An arginine on a helix of the bacterial ribonuclease VapC sits at the heart of this site, flanked by leucines and acidic residues. The binder is an antibody Fv. Nothing here is measured: the structures and the effects on binding are all computational predictions.

Target: MIVADTSVAVAGFARWHEWHAAARVALREGARLVAHSALETYSVLTRLPPPNRVSGVAVRDYLERSFSDSYLTLRPRDQRLLVPRLVELEVAGGAVYDALIALTAASAGASLLTCDRRARETYQRCGVDAHLLGR

Starting design: VH: QVQLQESGPGLVAPSQSLSITCTVSGFTSIFDSVNWVRQPPGKGLEWLGMILDGGYTHYNSALKSRLSISKDNSKSQVFLKMNSLHTDDTARYYCARGLAELIDYWGQGTTLTVSS VL: DIVLTQSPASLSASVGETVTITCRASGNIGKYLAWYQQKQGKSPQLLVYYASSLADGVPSRFSGSGSGTQYSLKINSLQPDDFGSYYCQHYYGAPYTFGGGTKLEIK

Structure prediction before any mutation:
């Protein structure tokens, strides 16, 4: 199973993105999405400055067409354990959302695709099998 | 359901290195950890360190320079390695499951004797 | 590192008595304290976590209490099966540490 992070989902929409073509291939090959990444993708695309700003309806339509399976989530018991795990991993601040995505993918036994080099340190710390898109 | 079993060499000479294996089963969460704890004869418990499911480690501050914890997920095994053994390292060595930082299931332990 | 000081180091009591064991932490551990029972020749077993929550299957005659730096384990109506060693342990953040232990002997 392959999971796309927020950066790959955004790249798959944005035709001007340097990784657009590679992201489209991953989506066509059935890459899954973590529920939090769906929320972040909506936020990112609806916040773009004009003329690139995307309507909420267009983002919803994109997500439904691109990710037809249910989104991945932590089991409720595992979600309860997330903050204790973040303490153990020494992950804090804005990086906690990258850790949520990574741990959710890892709990499903999935590999994670990303275009975001900045998130790779957090993904490695979480122990998810993470790959940079285009490699 | 949760099971841990330690295996080790039993007897080792001073200045040598130790390797103890913990074989685990029944772990159902990536939020599990494996902790190592030792108990010298007639003495108390000493926490040595832990490894998280993804491989991140923590160590006892006093022993950190001599310890290494690693794992092989394909074999469901966790390894404790300790260098530069002293006779004071003679103890029963336990591996134990942690969940949300709390240790709740223990193996039966294996005895290490460090003697000339 | 947080140091846990247990007292008493040993204790003798008769069946039916109530005993209290204490654990003092060198810094605030926010109730992240566990108690373990270890019977002779056996592995430790979890009794109490988060200072006062009983582990599954632990009799209600055991109770834990405390906050900040002061914690205790109370055993009401002591039974023959209760003798052995008791350890506190903090998990307020790694590295974790154990108390020195309390040996409980039945008169």
């Amino acid at each position: 199973m392959i999971v796309a992070d927020t950066s790959v989902a955004v790249a798959g929409f944005a035709r001007w993105h340097e990784w657009h073509a590679a992201a489209r291939v991953a989506l066509r090959e059935g890459a899954r999405l973590v529920a939090h990444s769906a929320l972040e993708t909506y936020s990112v695309l609806t916040r773009l400055p004009p003329p690139n700003r995307v309507s909420g309806v267009a983002v919803r339509d994109y997500l439904e067409r691109s990710f037809s399976d249910s989104y991945l989530t932590l089991r409720p018991r595992d979600q309860r354990l997330l903050v204790p795990r973040l303490v153990e991993l020494e992950v804090a601040g804005g990086a906690v959302y990258d850790a949520l995505i990574a741990l959710t993918a890892a709990s499903a036994g999935a590999s994670l695709l990303t275009c975001d080099r900045r998130a790779r340190e957090t993904y490695q710390r979480c122990g998810v099998d993470a790959h940079l898109l285009g490699r | 359901q949760v099971q841990l079993q330690e295996s080790g060499p039993g007897l080792v000479a001073p200045s040598q290195s130790l390797s103890i294996t913990c074989t685990v089963s029944g772990f159902t969460s990536i939020f599990d950890s494996v902790n190592w704890v030792r108990q010298p004869p007639g003495k108390g418990l000493e926490w040595l360190g832990m490894i998280l499911d993804g491989g991140y480690t923590h160590y006892n501050s006093a022993l950190k320079s001599r310890l290494s914890i690693s794992k092989d997920n394909s074999k469901s095994q966790v390894f404790l390695k300790m260098n530069s053994l002293h006779t004071d390292d003679t103890a029963r060595y336990y591996c134990a499951r942690g969940l949300a930082e709390l240790i709740d299931y223990w193996g039966q332990g294996t005895t290490l004797t460090v003697s000339s | 590192d947080i140091v846990l000081t247990q007292s008493p180091a040993s204790l003798s009591a008769s069946v039916g008595e109530t005993v209290t064991i204490t654990c003092r932490a060198s810094g605030n551990i926010g109730k992240y304290l566990a108690w373990y029972q270890q019977k002779q020749g056996k592995s430790p077993q979890l009794l109490v976590y988060y200072a006062s929550s009983l582990a599954d299957g632990v009799p209600s005659r055991f109770s834990g209490s405390g906050s900040g730096t002061q914690y205790s384990l109370k055993i009401n109506s002591l039974q023959p099966d209760d003798f052995g060693s008791y350890y506190c342990q903090h998990y307020y953040g790694a590295p974790y540490t154990f108390g020195g232990g309390t040996k409980l002997e039945i008169k």

Numbering is sequential along each chain. Binder residues are marked heavy or light, and all others belong to the target. Initially, heavy Ile30, Phe31 and Asp32 hydrogen-bond to Arg85 through backbone atoms, while heavy Leu52 lies against it. Each step modifies the best design so far and is compared with it.

Problem: Are heavy L52Y and E101A expected to enhance or reduce affinity?

Solution: Expected to reduce it sharply. Heavy Leu52 in CDR-H2 rests against Arg85, Glu88 and Leu89, and heavy Glu101 in CDR-H3 meets Glu88. The variant has no reliable placement. Tyrosine may be too bulky, but either substitution could be responsible.

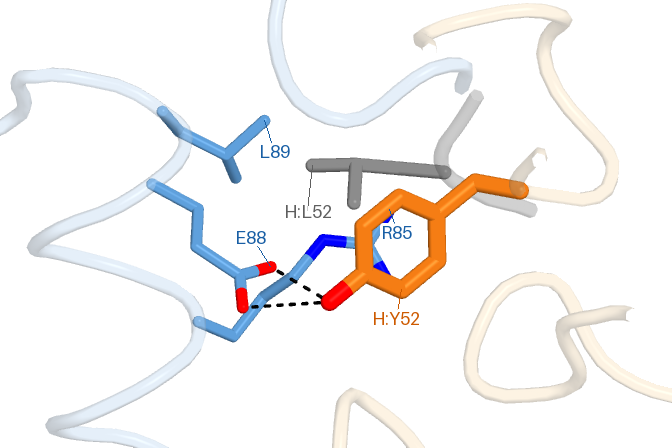
Heavy L52Y beside Arg85, Glu88 and Leu89, with the old side chain gray, the new one orange and target residues blue. Here and below, any dashes link polar atoms that lie close in one sampled model; a bond that most other predictions lack is treated as absent in the text.

Problem: Suppose we introduce heavy D53N and Y56L. What happens to binding?

Solution: Predicted binding stays about level, so neither is kept. Heavy residue 53 grazes Arg85 either way. Heavy Leu56 retains Arg125 but gives up tyrosine's contacts with Glu88, Leu89 and Glu90, including a hydrogen bond, at surprisingly little cost.

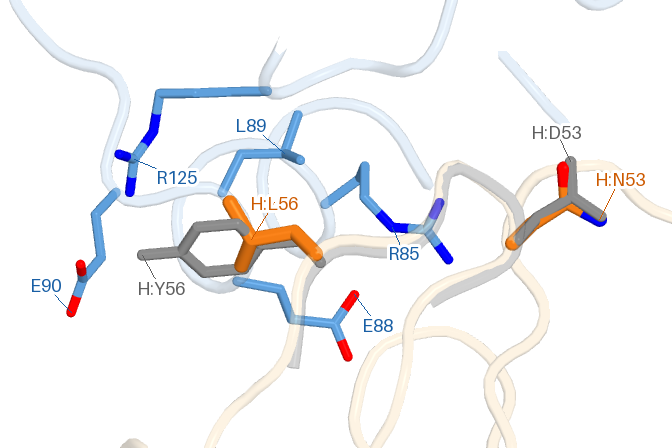
Heavy Y56L and D53N with Arg85, Glu88, Leu89, Glu90 and Arg125.

Problem: Is binding preserved, improved or reduced following heavy D53N and L99E?

Solution: Improved, in the prediction, and both carry forward. Heavy Asn53 still skims Arg85, and heavy Glu99 touches Leu81 less than leucine does. The gains lie elsewhere: heavy Glu101 forms a salt bridge with Arg85, and heavy His58 and light Ala94 add hydrogen bonds to Glu88, although heavy Ser29 loses its bond to Asp78.

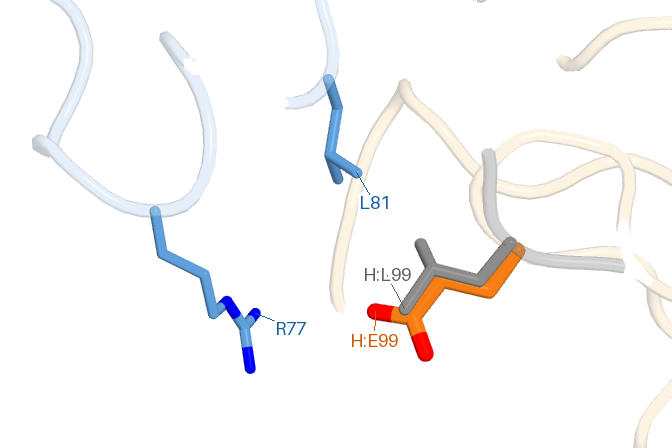
Heavy L99E near Arg77 and Leu81.

Problem: With heavy D32G and G54I, should we expect the binder to improve?

Solution: No, expect a steep decline. Heavy Asp32 makes a backbone hydrogen bond to Arg85, and heavy Gly54 lies beside Cys126 and Gly127. No convincing complex emerges. Glycine may loosen CDR-H1, or isoleucine may crowd the target.

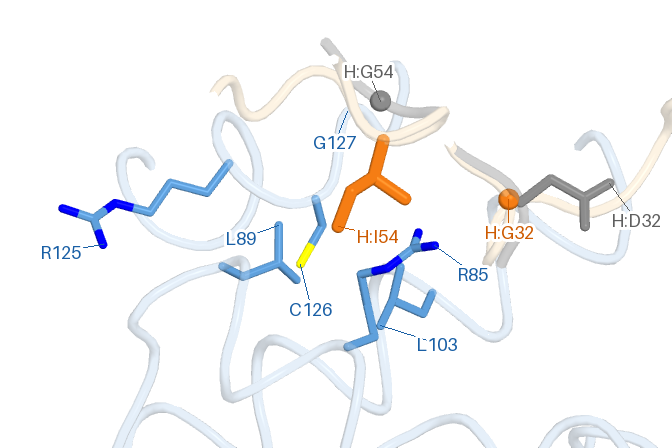
Heavy G54I and D32G, overlaid on the earlier pose, near Arg85, Cys126 and Gly127.

Problem: Would you expect heavy F31E and E101W to destabilise the complex?

Solution: Yes, the modelled complex is severely destabilised. Heavy Phe31 nestles among Leu74, Asp78, Leu81, Arg85 and Leu103, a largely oily pocket that should disfavor glutamate. Tryptophan also removes heavy Glu101's salt bridge to Arg85. With the variant's position uncertain, these effects cannot be separated.

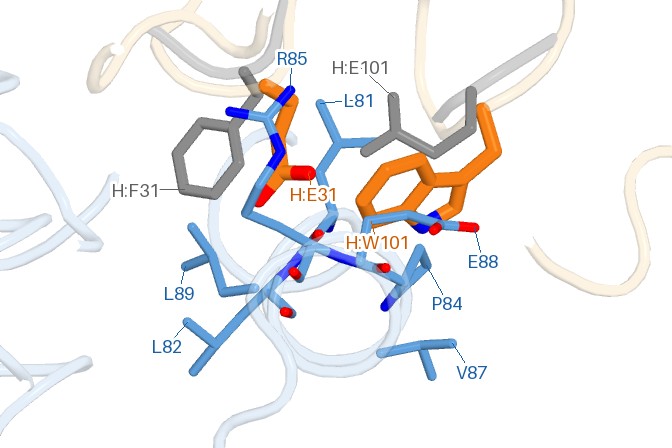
Heavy F31E and E101W, overlaid on the earlier pose, with Leu81, Arg85 and Glu88.

Problem: Are light G93F and A94P expected to enhance or reduce affinity?

Solution: Expected to enhance it, and both are kept. Light Phe93 reaches Val87 and Glu90, where glycine only brushes Glu88. Light Pro94 gives up a backbone hydrogen bond to Glu88 but may stiffen CDR-L3. Meanwhile, CDR-H3 gains contact with Leu81 and Pro84 and loses its salt bridge to Arg85.

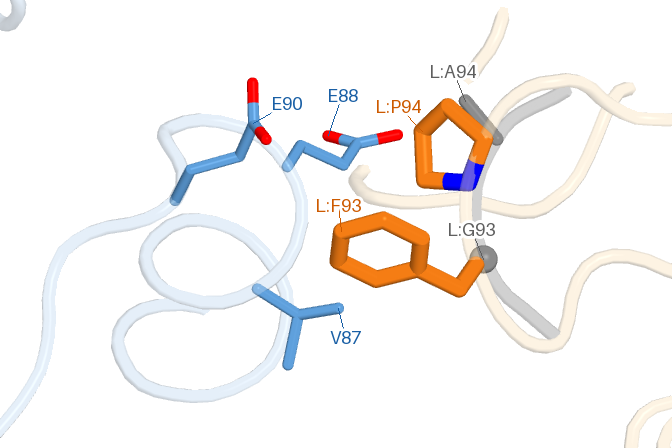
Light G93F and A94P beside Val87, Glu88 and Glu90.

Problem: What happens to binding if we introduce heavy L52F and Y56P?

Solution: Predicted binding falls drastically, leaving no dependable pose. An aromatic ring again replaces heavy Leu52 against Arg85, Glu88 and Leu89, hinting at limited room. However, proline also removes heavy Tyr56's hydrogen bond to Glu90 and could distort CDR-H2.

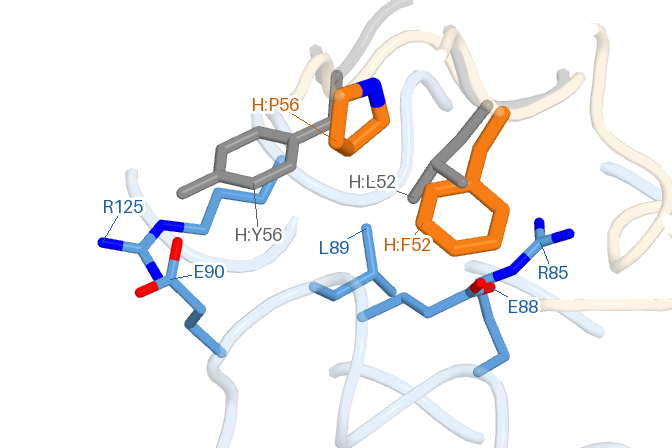
Heavy L52F and Y56P, overlaid on the earlier pose, with Arg85, Leu89 and Glu90.

Problem: Is binding preserved, improved or reduced following heavy Y56L with light Y32F and Y92L?

Solution: Greatly reduced, the prediction says, with no trustworthy pose. Heavy Tyr56 contacts Leu89, Glu90 and Arg125, yet leucine is tolerated there in an earlier step. Light Tyr32 has no lasting target contact, and light Tyr92 only grazes Val87. The contacts leave this decline unexplained.

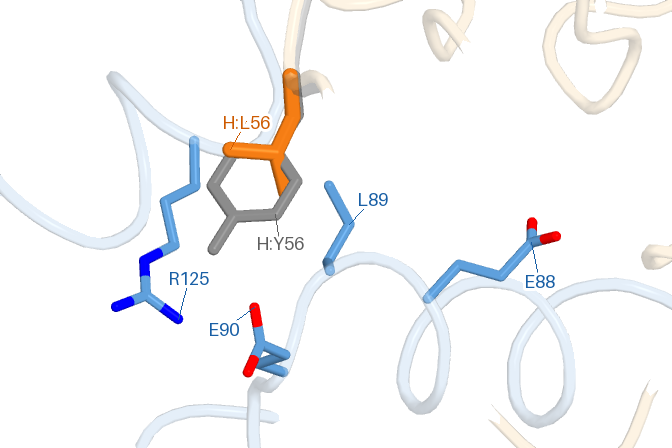
Heavy Y56L, overlaid on the earlier pose, near Leu89, Glu90 and Arg125.

Problem: If we introduce heavy G54Q and H58K, should we expect improvement?

Solution: No, expect a large decline. Heavy His58 hydrogen-bonds to the Glu88 backbone and touches Glu90, while heavy Gly54 borders Cys126 and Gly127. As with isoleucine there, the variant cannot be placed reliably, suggesting little space for a side chain.

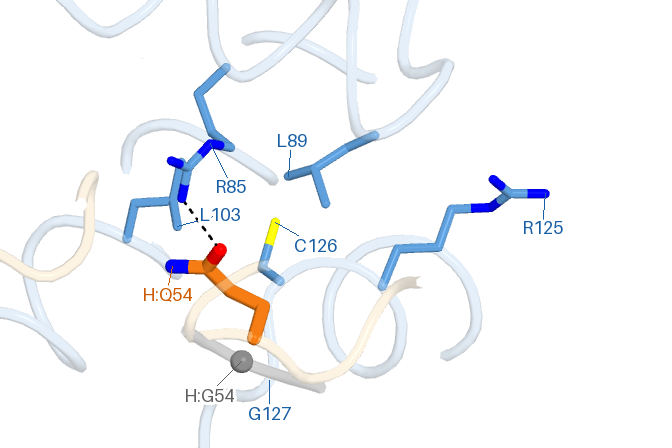
Heavy G54Q near Arg125, Cys126 and Gly127.

Problem: Would you expect heavy H58K, G98S and E101G to destabilise the complex?

Solution: No, the modelled complex is stabilised, and all three carry forward. Heavy Lys58 forms a salt bridge with Glu90. Heavy Gly101 keeps the backbone hydrogen bond to Glu88 while removing a neighboring negative charge. Heavy Ser98 makes no consistent target contact, and heavy Ser33 takes over from heavy Asp32 in bonding to Arg85. Credit cannot be divided, but lysine's presence here points to heavy G54Q as the previous step's problem.

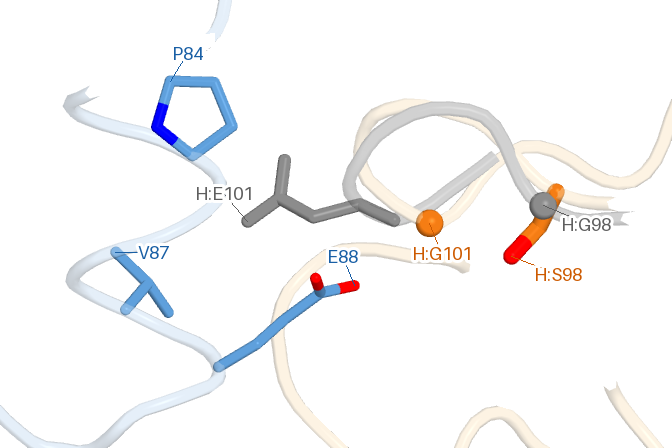
Heavy E101G and G98S with Pro84, Val87 and Glu88.

Problem: Are heavy F31S and light F93G expected to enhance or reduce affinity?

Solution: Expected to reduce it greatly. Heavy Ser31 hydrogen-bonds to Asp78 and still touches Leu81, but loses phenylalanine's contacts with Leu74, Arg85 and Leu103. Light residue 93 only skims Val87 before and after, so the emptied pocket is the likelier cause.

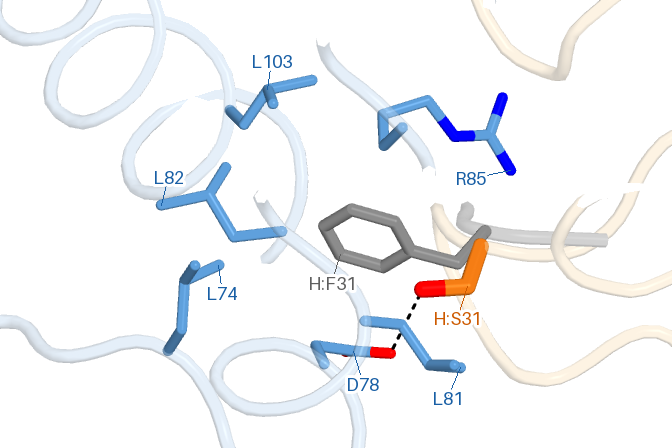
Heavy F31S among Leu74, Asp78, Leu81, Arg85 and Leu103.

Problem: Suppose we introduce heavy G101E and light P94A. What happens to binding?

Solution: Predicted binding drops sharply. Heavy Glu101 puts negative charge beside Glu88, probably repelling it. The hydrogen bonds from heavy Ser33 to Arg85 and light Tyr96 to Glu88 disappear. Light Ala94 loses proline's faint touch on Glu88 and may contribute too.

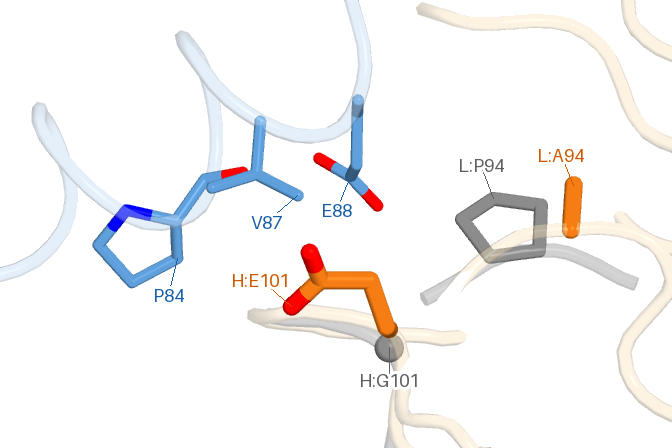
Heavy G101E and light P94A near Pro84, Val87 and Glu88.

Problem: Is binding preserved, improved or reduced following heavy L52I and N53Q with light Y96F?

Solution: Predicted to be much reduced. Heavy Ile52 keeps Arg85 and Leu89 but loses Glu88, and heavy Gln53 no longer brushes Arg85. Light Phe96 lacks the hydroxyl for hydrogen bonding to Glu88. A weaker hold on that glutamate is a plausible cause, despite a new contact from heavy Met50.

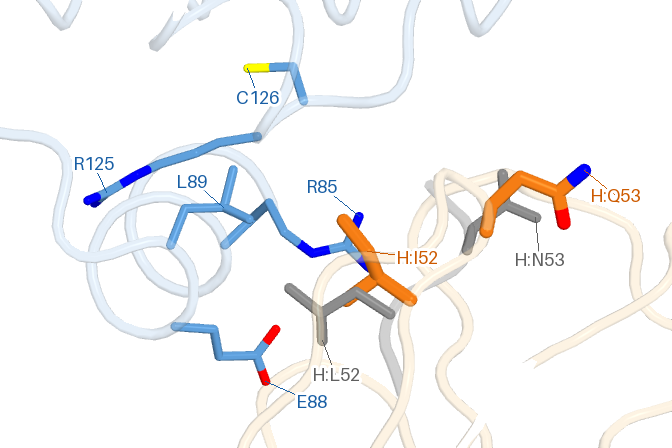
Heavy L52I and N53Q with Arg85, Glu88 and Leu89.

Problem: With heavy T28S and N53Q, should we expect the binder to improve?

Solution: No, expect a decline. Heavy Ser28 grazes Arg75, as threonine does, and also Arg77. Heavy Gln53 again loses the faint contact with Arg85. Such marginal changes offer no clear explanation.

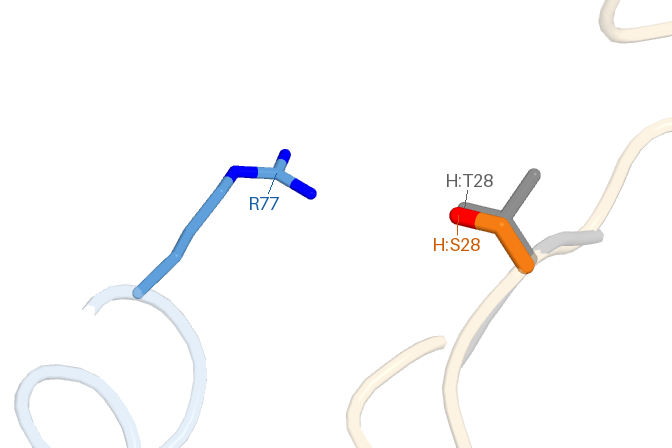
Heavy T28S near Arg77.

Problem: Would you expect heavy D32N and G101N to destabilise the complex?

Solution: No, predicted stability is about the same, and neither is kept. Heavy residue 32 remains at the fringe of Arg85. Heavy Asn101 hydrogen-bonds to Glu88 and the Pro84 backbone. The added contacts bring no net gain, but suggest that this position accepts a modest, uncharged side chain.

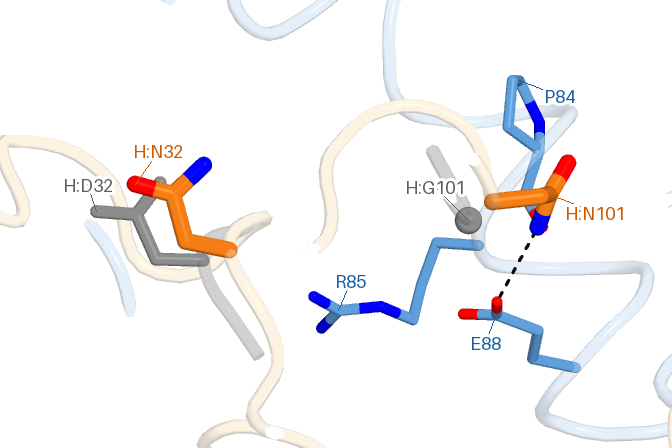
Heavy G101N and D32N with Pro84, Arg85 and Glu88.

Problem: Are heavy I30V and light P94A expected to enhance or reduce affinity?

Solution: Expected to reduce it. Heavy Val30 keeps the backbone bond to Arg85 and contacts with Ala106 and Ser107, but the shorter side chain misses Leu103. Light Ala94 again loses touch with Glu88 and may loosen its loop. Either could matter.

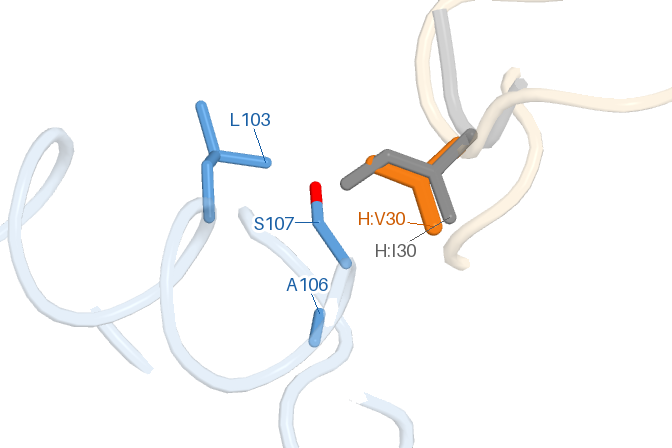
Heavy I30V beside Leu103, Ala106 and Ser107.

Problem: What happens to binding if we introduce heavy E99D and light P94I?

Solution: Predicted binding decreases steeply. Heavy Glu99 by now forms a salt bridge with Arg77 and touches Leu81, and aspartate preserves both. Light Ile94 presses more closely against Glu88. The contacts do not explain the drop, though every step replacing light Pro94 fares worse.

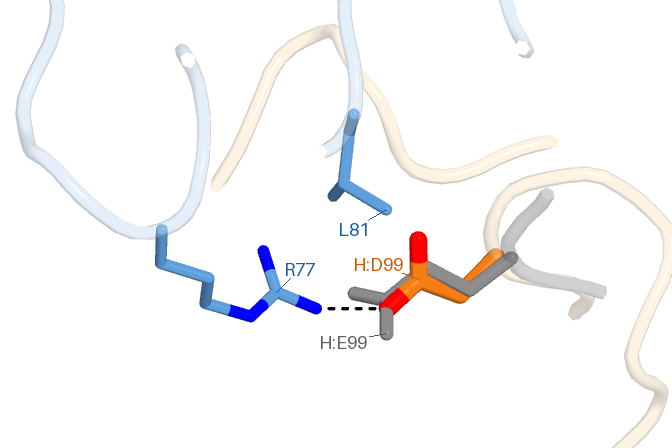
Heavy E99D with Arg77 and Leu81.

The best design overall carries heavy D53N, H58K, G98S, L99E and E101G, with light G93F and A94P. It is predicted to bind far better than the start, with a confidently modelled interface.

Final design: VH: QVQLQESGPGLVAPSQSLSITCTVSGFTSIFDSVNWVRQPPGKGLEWLGMILNGGYTKYNSALKSRLSISKDNSKSQVFLKMNSLHTDDTARYYCARSEAGLIDYWGQGTTLTVSS VL: DIVLTQSPASLSASVGETVTITCRASGNIGKYLAWYQQKQGKSPQLLVYYASSLADGVPSRFSGSGSGTQYSLKINSLQPDDFGSYYCQHYYFPPYTFGGGTKLEIK

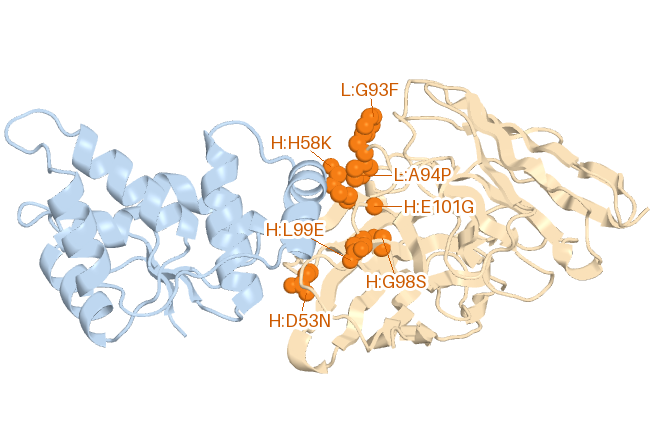
The final complex, with the target pale blue, the binder pale orange and side chains differing from the start as orange spheres.

The predictions favor hydrophobic side chains around Arg85: heavy Phe31 in the leucine-lined pocket, heavy Ile30 reaching Leu103, and heavy Leu52 against Leu89. Polar partners complete the interface, with heavy Ser29 at Asp78, heavy Ser33 at Arg85, heavy Glu99 at Arg77, heavy Tyr56 and Lys58 at Glu90, and light Tyr96 at Glu88. Glycine or asparagine suits heavy position 101, while heavy Gly54, heavy Asn53 and light Pro94 appear worth keeping.

Because the substitutions come in groups, the cautions are inferences: avoid polar replacements for heavy Phe31, aromatic rings at heavy position 52, bulk at heavy position 54, and negative charge beside Glu88.